The target is a type II toxin-antitoxin system RelE/ParE family toxin from Desulfuromonadia.

Target sequence: MISSIQSRKSCGMAKRPLKRSLEYQTQVRRYARNLADRYRVEVAEAFLDRIAEAEKLLYENNLVGTDSPYLLAGEQVILKELYVDSGPVKYCIIYEVTDQYVGLVALWHGMGIRRTNSLLRIWENNK

Starting minibinder: MTLDEYLEERLPDPEDREEARRILAEVKRRAPVGESEEQAENFAMDYAPIVVVRVLAERARREAQ

Folding the sequences together gives this model.
């Protein structure tokens, strides 16, 4: 519990550290490897630069994403989505904002079912 | 896994590992959100696979001469 006496230091207004889950890191690296293998190293590097720019944006302003429902380890949660364009491909960073950190949960290629061992997007009527 | 461990798994030749380390040191200096060595290394790990591909392609080119 944080007392009001400590509000100058612990008010939650300081920038939160950006933390990248193992799943997110694996996905970034797998996409980059696939681009380099399929096309050219320069294509993979451009992708990584776009991801780095998006991570910097989330570090500086984590409110830019759109809320969406997910199942995380079988429990419904609301996570934020930030879309990142890299050439003709659209990727989506799935992240959460807590009092302590901004957590990058997953990175998905923009089309299809978003699923990992523990994370699944719940599609609802989007009006 | 550290950058050194990753490079040892993928680059058998010590000279190739040194070349990759040099390239990745430049990448670590460009880390956009990390303030610690651990965060800079984590950022650089995103680039490690493509650096390995680049180093191996350069080796193949040299050996084809």
């Amino acid at each position: 519990m944080i007392s009001s006496i400590q509000s100058r230091k612990s008010c939650g207004m300081a920038k939160r550290p950006l933390k990248r889950s193992l799943e997110y890191q694996t996905q970034v690296r797998r996409y980059a490897r696939n681009l380099a293998d399929r096309y050219r190293v320069e294509v993979a590097e451009a992708f990584l630069d776009r991801i780095a720019e998006a991570e910097k944006l989330l570090y500086e302003n984590n409110l830019v994403g759109t809320d969406s429902p997910y199942l995380l380890a079988g429990e419904q949660v609301i996570l934020k989505e930030l879309y990142v364009d890299s050439g003709p491909v659209k990727y989506c960073i799935i992240y959460e904002v807590t009092d302590q950190y901004v957590g990058l949960v997953a990175l998905w290629h923009g089309m299809g079912i978003r699923r990992t061992n523990s994370l699944l997007r719940i599609w609802e009527n989007n009006k | 896994m550290t950058l050194d461990e990753y490079l040892e798994e993928r680059l058998p030749d010590p000279e190739d590992r040194e070349e990759a380390r040099r390239i990745l040191a430049e990448v670590k200096r460009r880390a956009p959100v990390g303030e610690s060595e651990e965060q800079a290394e984590n950022f650089a790990m995103d680039y490690a696979p493509i650096v390995v591909v680049r180093v191996l392609a350069e080796r193949a080119r040299r050996e084809a001469q």

All structures and binding effects here are model predictions, so experiments might show something different.

## Variant 1: E35->Y

The binder's loop residue E35 only grazes target Y59. What does E35->Y do?

Predicted affinity is about unchanged, so the starting design remains the baseline. The tyrosine touches target L18 and hydrogen-bonds to target E55, while binder I50 loses contact with target V41. The gains and the loss may cancel.

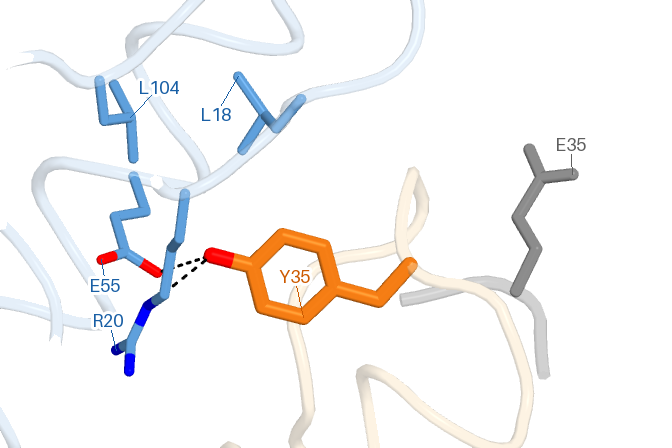
E35->Y by target L18, R20 and E55, with the old binder overlaid on the new pose (old side chain gray, new orange, target residues blue). Dashes in these pictures mark polar contacts in a single prediction; the text goes by what most predictions agree on, which may be fewer bonds.

## Variant 2: I50->F

I50, in the binder's third helix, rests against target V41, A44 and E45. How does I50->F fare?

It is predicted to bind far worse, and no reliable complex emerges. A rigid ring is probably too bulky for this patch.

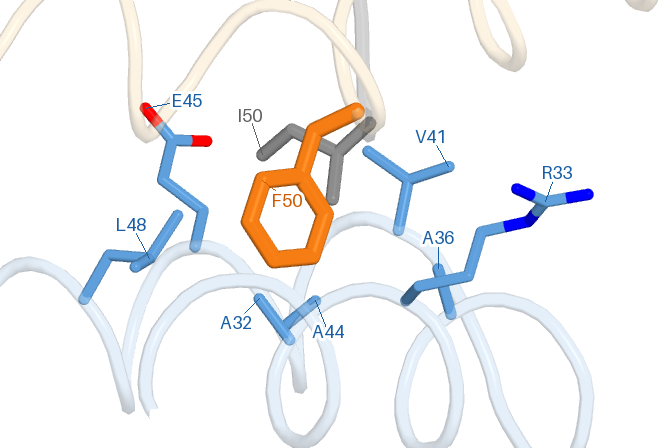
I50->F, overlaid on the earlier pose, by target V41, A44 and E45.

## Variant 3: N42->M

In the same helix, binder N42 hydrogen-bonds to target R20 and Q25, and through its backbone to target R29. What follows from N42->M?

Computed binding goes down sharply, leaving the binder's placement uncertain. Methionine is longer and lacks the amide, so it likely suits these polar partners poorly.

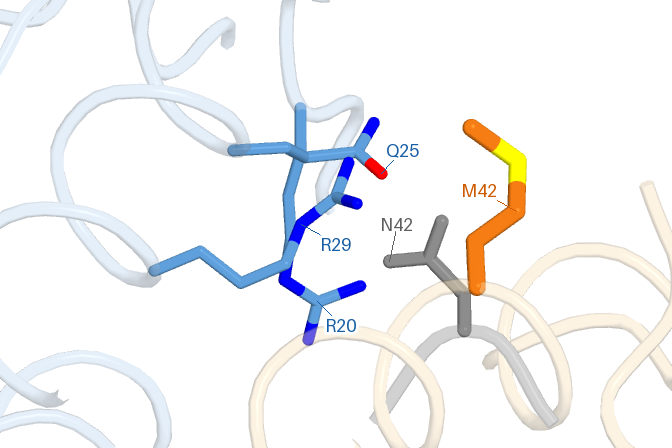
N42->M beside target R20, Q25 and R29.

## Variant 4: N42->D

What if N42->D puts a negative charge where the binder meets target R20, Q25 and R29?

The variant ranks far worse and yields no dependable structure of the complex. Aspartate might seem suited to nearby arginines, but it cannot donate a hydrogen bond as asparagine can, which may matter here.

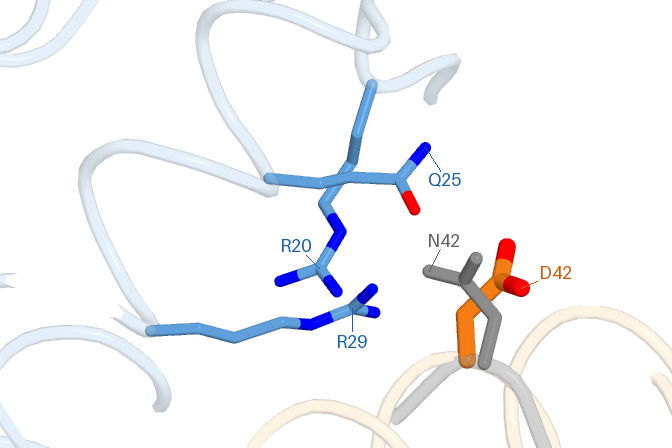
N42->D, overlaid on the earlier pose, with target R20, Q25 and R29.

## Variant 5: I50->W

Binder I50 meets target V41, A44 and E45. How does the largest side chain do there, in I50->W?

Predicted affinity decreases steeply, and the binding arrangement is unresolved. As with phenylalanine, crowding against the target's helices is a plausible cause.

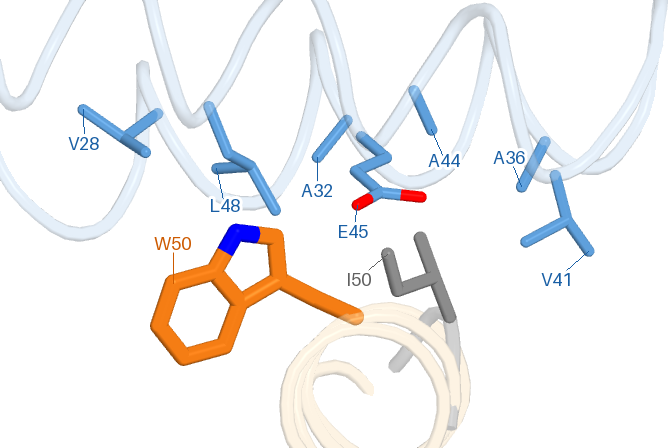
I50->W among target A32, A36, V41, A44 and E45.

## Variant 6: N42->A

The mutation N42->A removes the binder amide that bonds to target R20 and Q25. What is the effect?

It is computed to be unfavorable, though less so than methionine or aspartate. Both side-chain hydrogen bonds vanish, while the backbone bond to target R29 survives. Alanine probably gives up useful bonds without adding awkward bulk or charge.

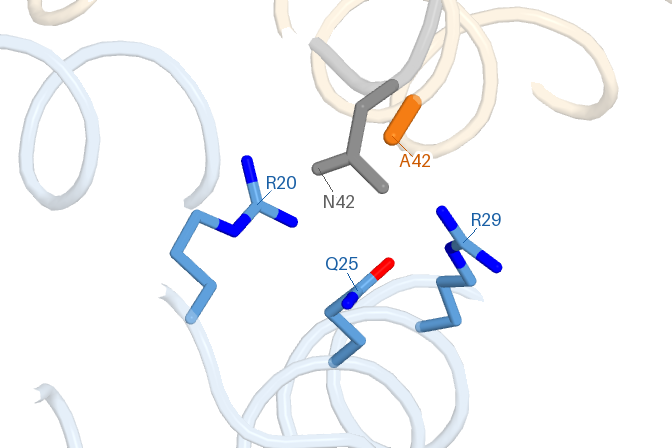
N42->A facing target R20, Q25 and R29.

## Variant 7: P32->E

The binder's loop residue P32 lies against target K56. What happens when P32->E offers that lysine an opposite charge?

The variant is predicted to bind much worse and cannot be placed reliably. Proline restricts the backbone, and holding the loop's shape may be worth more than a possible salt bridge.

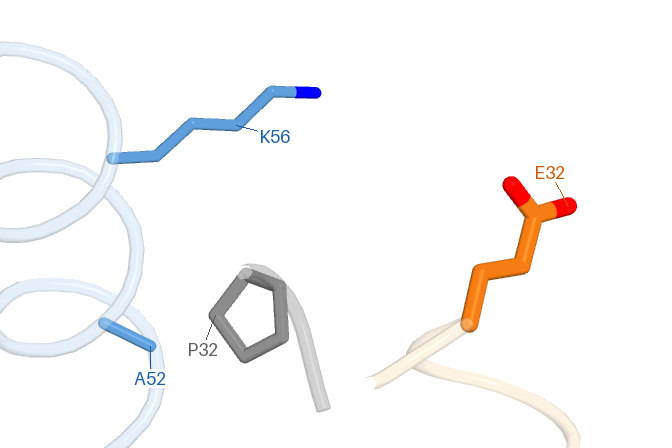
P32->E, overlaid on the earlier pose, near target A52 and K56.

## Variant 8: P32->L

P32->L keeps the binder nonpolar where it touches target K56. How does it compare with the baseline?

It ranks far worse, again without a trustworthy complex. Since a charged and a nonpolar replacement both do poorly, proline's particular geometry seems to be what counts.

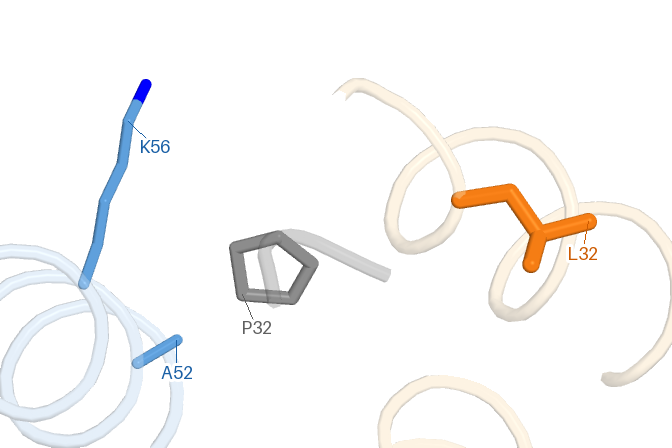
P32->L, overlaid on the earlier pose, near target A52 and K56.

## Variant 9: Y47->L

Y47, on the binder's third helix, contacts target L48 and hydrogen-bonds to target D49. What comes of Y47->L?

Computed binding drops a long way, with no clear bound position. Leucine has neither the hydroxyl nor the ring's reach, so it probably cannot serve both partners.

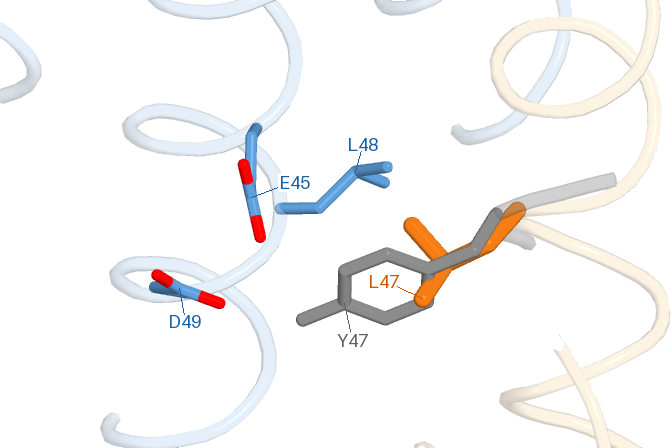
Y47->L, overlaid on the earlier pose, with target E45, L48 and D49.

## Variant 10: I50->V

I50->V trims one carbon from the binder side chain touching target V41, A44 and E45. Does that matter?

Predicted affinity increases, and this variant becomes the baseline. V50 keeps target V41 and A44, leaves E45, and meets A32 and A36. Binder E35 also gains a hydrogen bond to target Y59, and binder R54 reaches target V41. The smaller residue likely lets the helix settle closer.

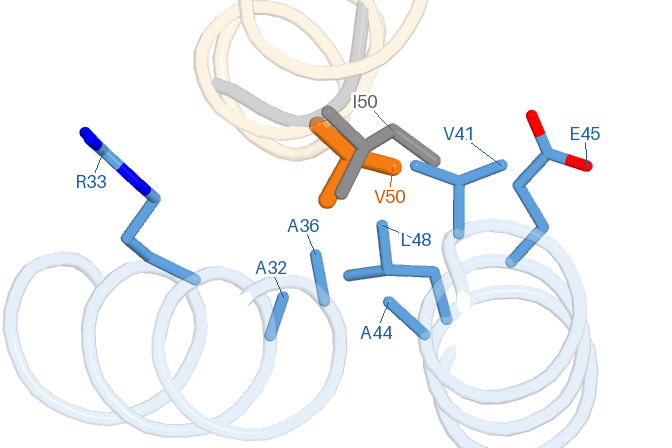
I50->V among target A32, A36, V41, A44 and E45.

## Variant 11: V33->G

The binder's loop residue V33 leans on target Y59. What does removing its side chain with V33->G do?

The mutation is computed to be strongly unfavorable. Glycine hardly reaches Y59, binder E35 loses its bond to that tyrosine, and binder V50 parts from target A36. Binder Q39 does gain a hydrogen bond to the backbone of target L18, but lost packing and a looser loop probably outweigh it.

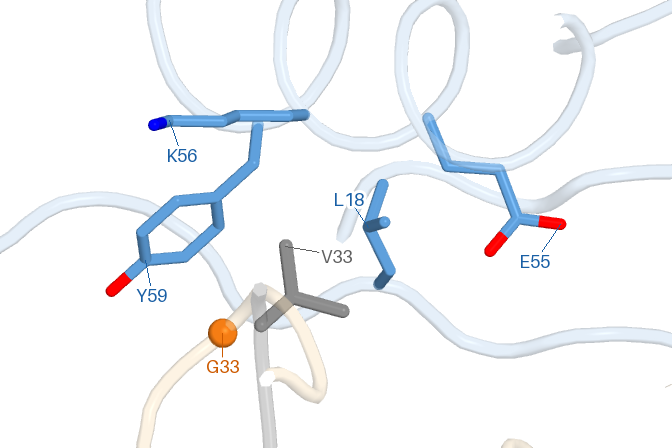
V33->G near target L18, E55, K56 and Y59.

## Variant 12: Y47->L

With V50 in place, what results from Y47->L, which removes the binder tyrosine seen against target L48 and D49?

Once more the variant ranks far worse and has no credible docked structure. The preference for tyrosine over leucine appears to hold with either residue at position 50.

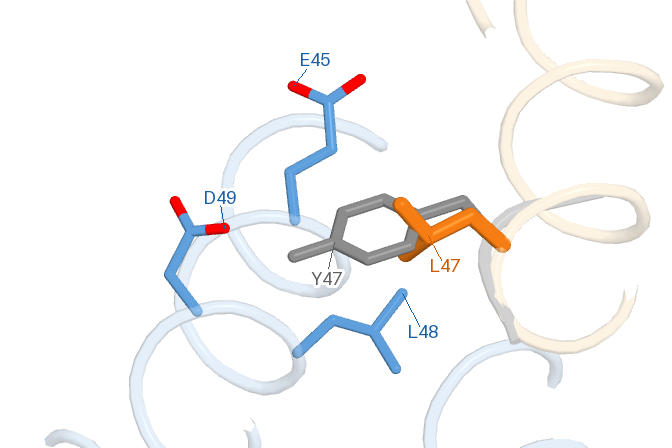
Y47->L, overlaid on the earlier pose, beside target E45, L48 and D49.

## Variant 13: V33->W

V33->W puts a broad ring where the binder's valine touches target Y59. How does it fare?

It is predicted to bind better, so W33 joins V50 in the baseline. The tryptophan spans target L18, E55, K56 and Y59. Binder P32 adds contacts with target A52 and E53, and binder Y47 bonds to the backbone of target E45. Hydrogen bonds are lost from binder E35 to target Y59 and from binder N42 to target R20 and Q25, but the wider packing apparently more than compensates.

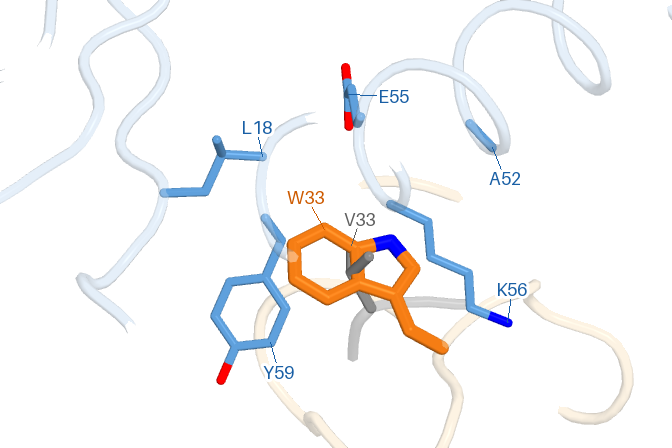
V33->W by target L18, E55, K56 and Y59, with the old binder overlaid on the new pose.

## Variant 14: R54->H

R54, in the binder's third helix, touches target V41 and forms salt bridges with target E42 and E45. What does R54->H bring?

Predicted affinity decreases greatly, and the complex becomes uncertain. Histidine is shorter and mostly neutral, so it likely cannot maintain those salt bridges.

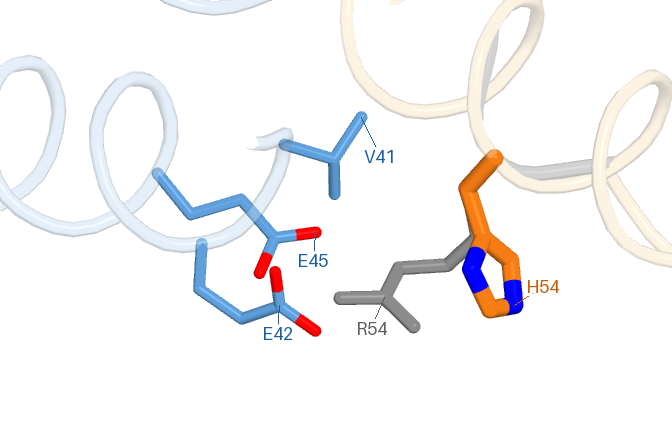
R54->H, overlaid on the earlier pose, with target V41, E42 and E45.

## Variant 15: F43->R

Binder F43, also in the third helix, sits against target A52. What happens when F43->R exchanges its ring for a positive charge?

Computed binding goes up, and R43 is carried into the baseline. The arginine itself only brushes target R20. Elsewhere, binder P32 trades target E53 for K56, binder W33 trades target E55 and K56 for P17, and the backbone of binder N42 bonds to target R29. The arginine's own contacts do not explain the gain, which may come from a shift in how the binder sits.

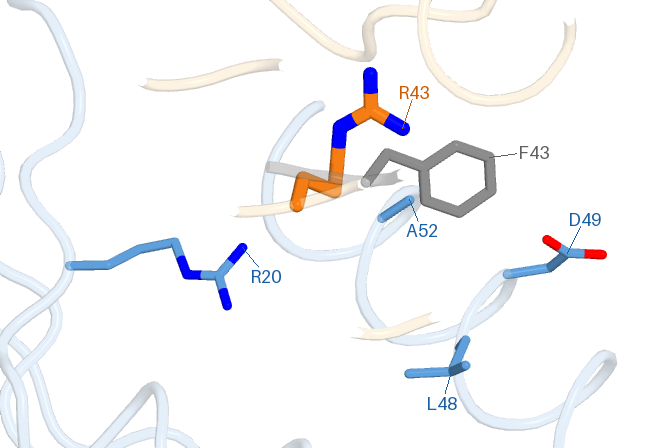
F43->R near target R20, L48, D49 and A52.

## Variant 16: E35->Y

In this baseline, the binder's loop residue E35 has no lasting contact with the target. What does E35->Y do now?

The variant ranks worse. Tyrosine finds no steady partner either. Binder V50 gains target A32, but the binder loses contacts from W33 to target P17, from D46 to target R29 (packing), and from Y47 to the backbone of target L48. The effect seems indirect, and shows that a once neutral mutation can carry a cost in another setting.

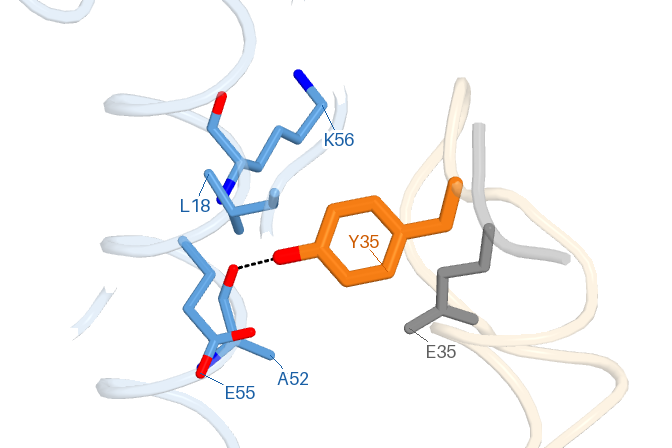
E35->Y with target L18, A52, E55 and K56.

## Variant 17: R43->E

Binder R43 makes only glancing contact with target R20. What does reversing its charge with R43->E do?

The mutation is computed to be highly unfavorable, with no well-defined complex. So faint a contact does not explain this. One possibility is repulsion between the glutamate and nearby acids, such as target D49 or binder D46.

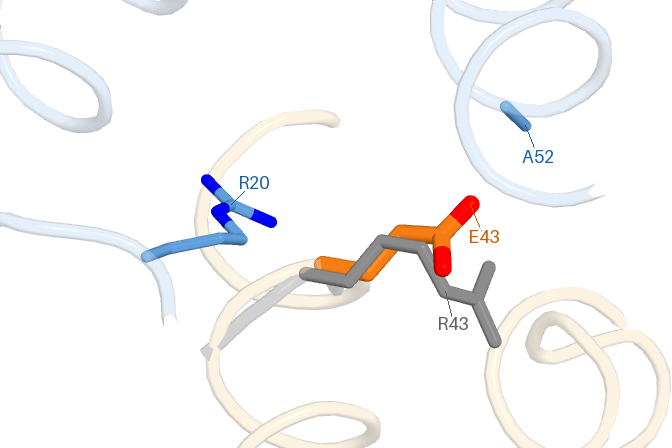
R43->E, overlaid on the earlier pose, near target R20 and A52.

## Variant 18: V50->F

Binder V50 now touches target V41, A44 and E45. How does V50->F compare?

It is predicted to bind worse, so valine stays. The ring keeps those partners and adds target A32, R33, A36 and L48, while binder D46 shifts from target V28 to L48. More contacts need not mean a better fit, as the bulk probably nudges the helix out of its preferred position.

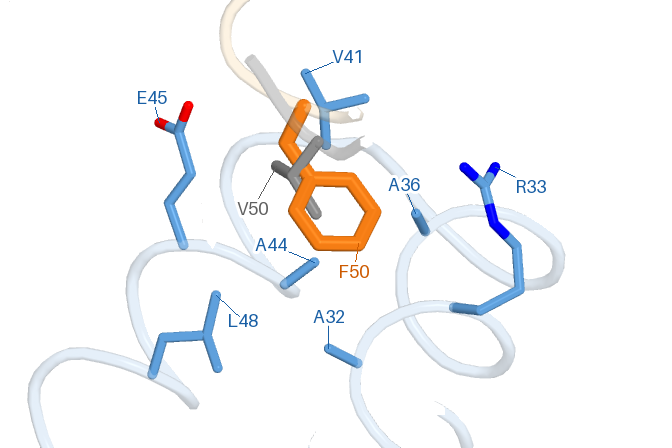
V50->F among target A32, R33, A36, V41, A44, E45 and L48.

## The resulting design

The best design carries I50->V, V33->W and F43->R, and is predicted to bind far better than the start.

Its sequence: MTLDEYLEERLPDPEDREEARRILAEVKRRAPWGESEEQAENRAMDYAPVVVVRVLAERARREAQ

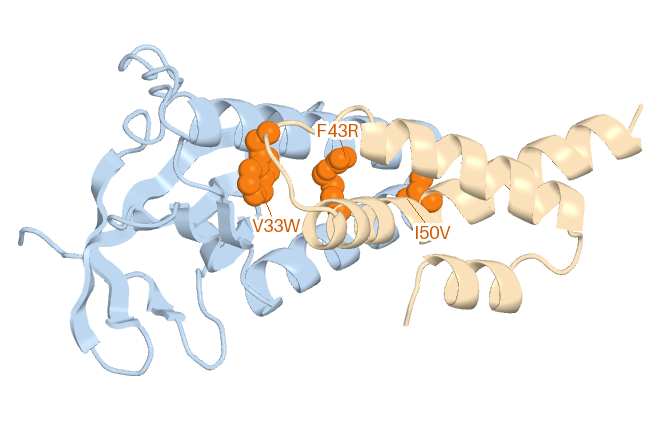
The whole final complex, with the target pale blue, the binder pale orange and side chains that differ from the start as orange spheres.

The predictions favor a binder that engages this target with a helix and a loop. On the helix, they favor a small nonpolar V50 against target V41, A44 and E45, and tyrosine at 47 for both packing against target L48 and bonding to D49. Charges are complementary: binder D46 pairs with target R20 and R29, binder R54 with target E45, and the loop's R30 with target D49, though D46 and R30 are untested by mutation. Asparagine is the best residue tried at binder position 42, and arginine at 43, although the final contacts do not explain either preference.

In the loop, the predictions favor a rigid P32 against target A52 and K56, followed by a large aromatic W33 across target P17, L18 and Y59. They disfavor aromatic bulk at binder position 50, glycine at 33, glutamate at 43, leucine at 47, histidine at 54 and, in the final setting, tyrosine at 35.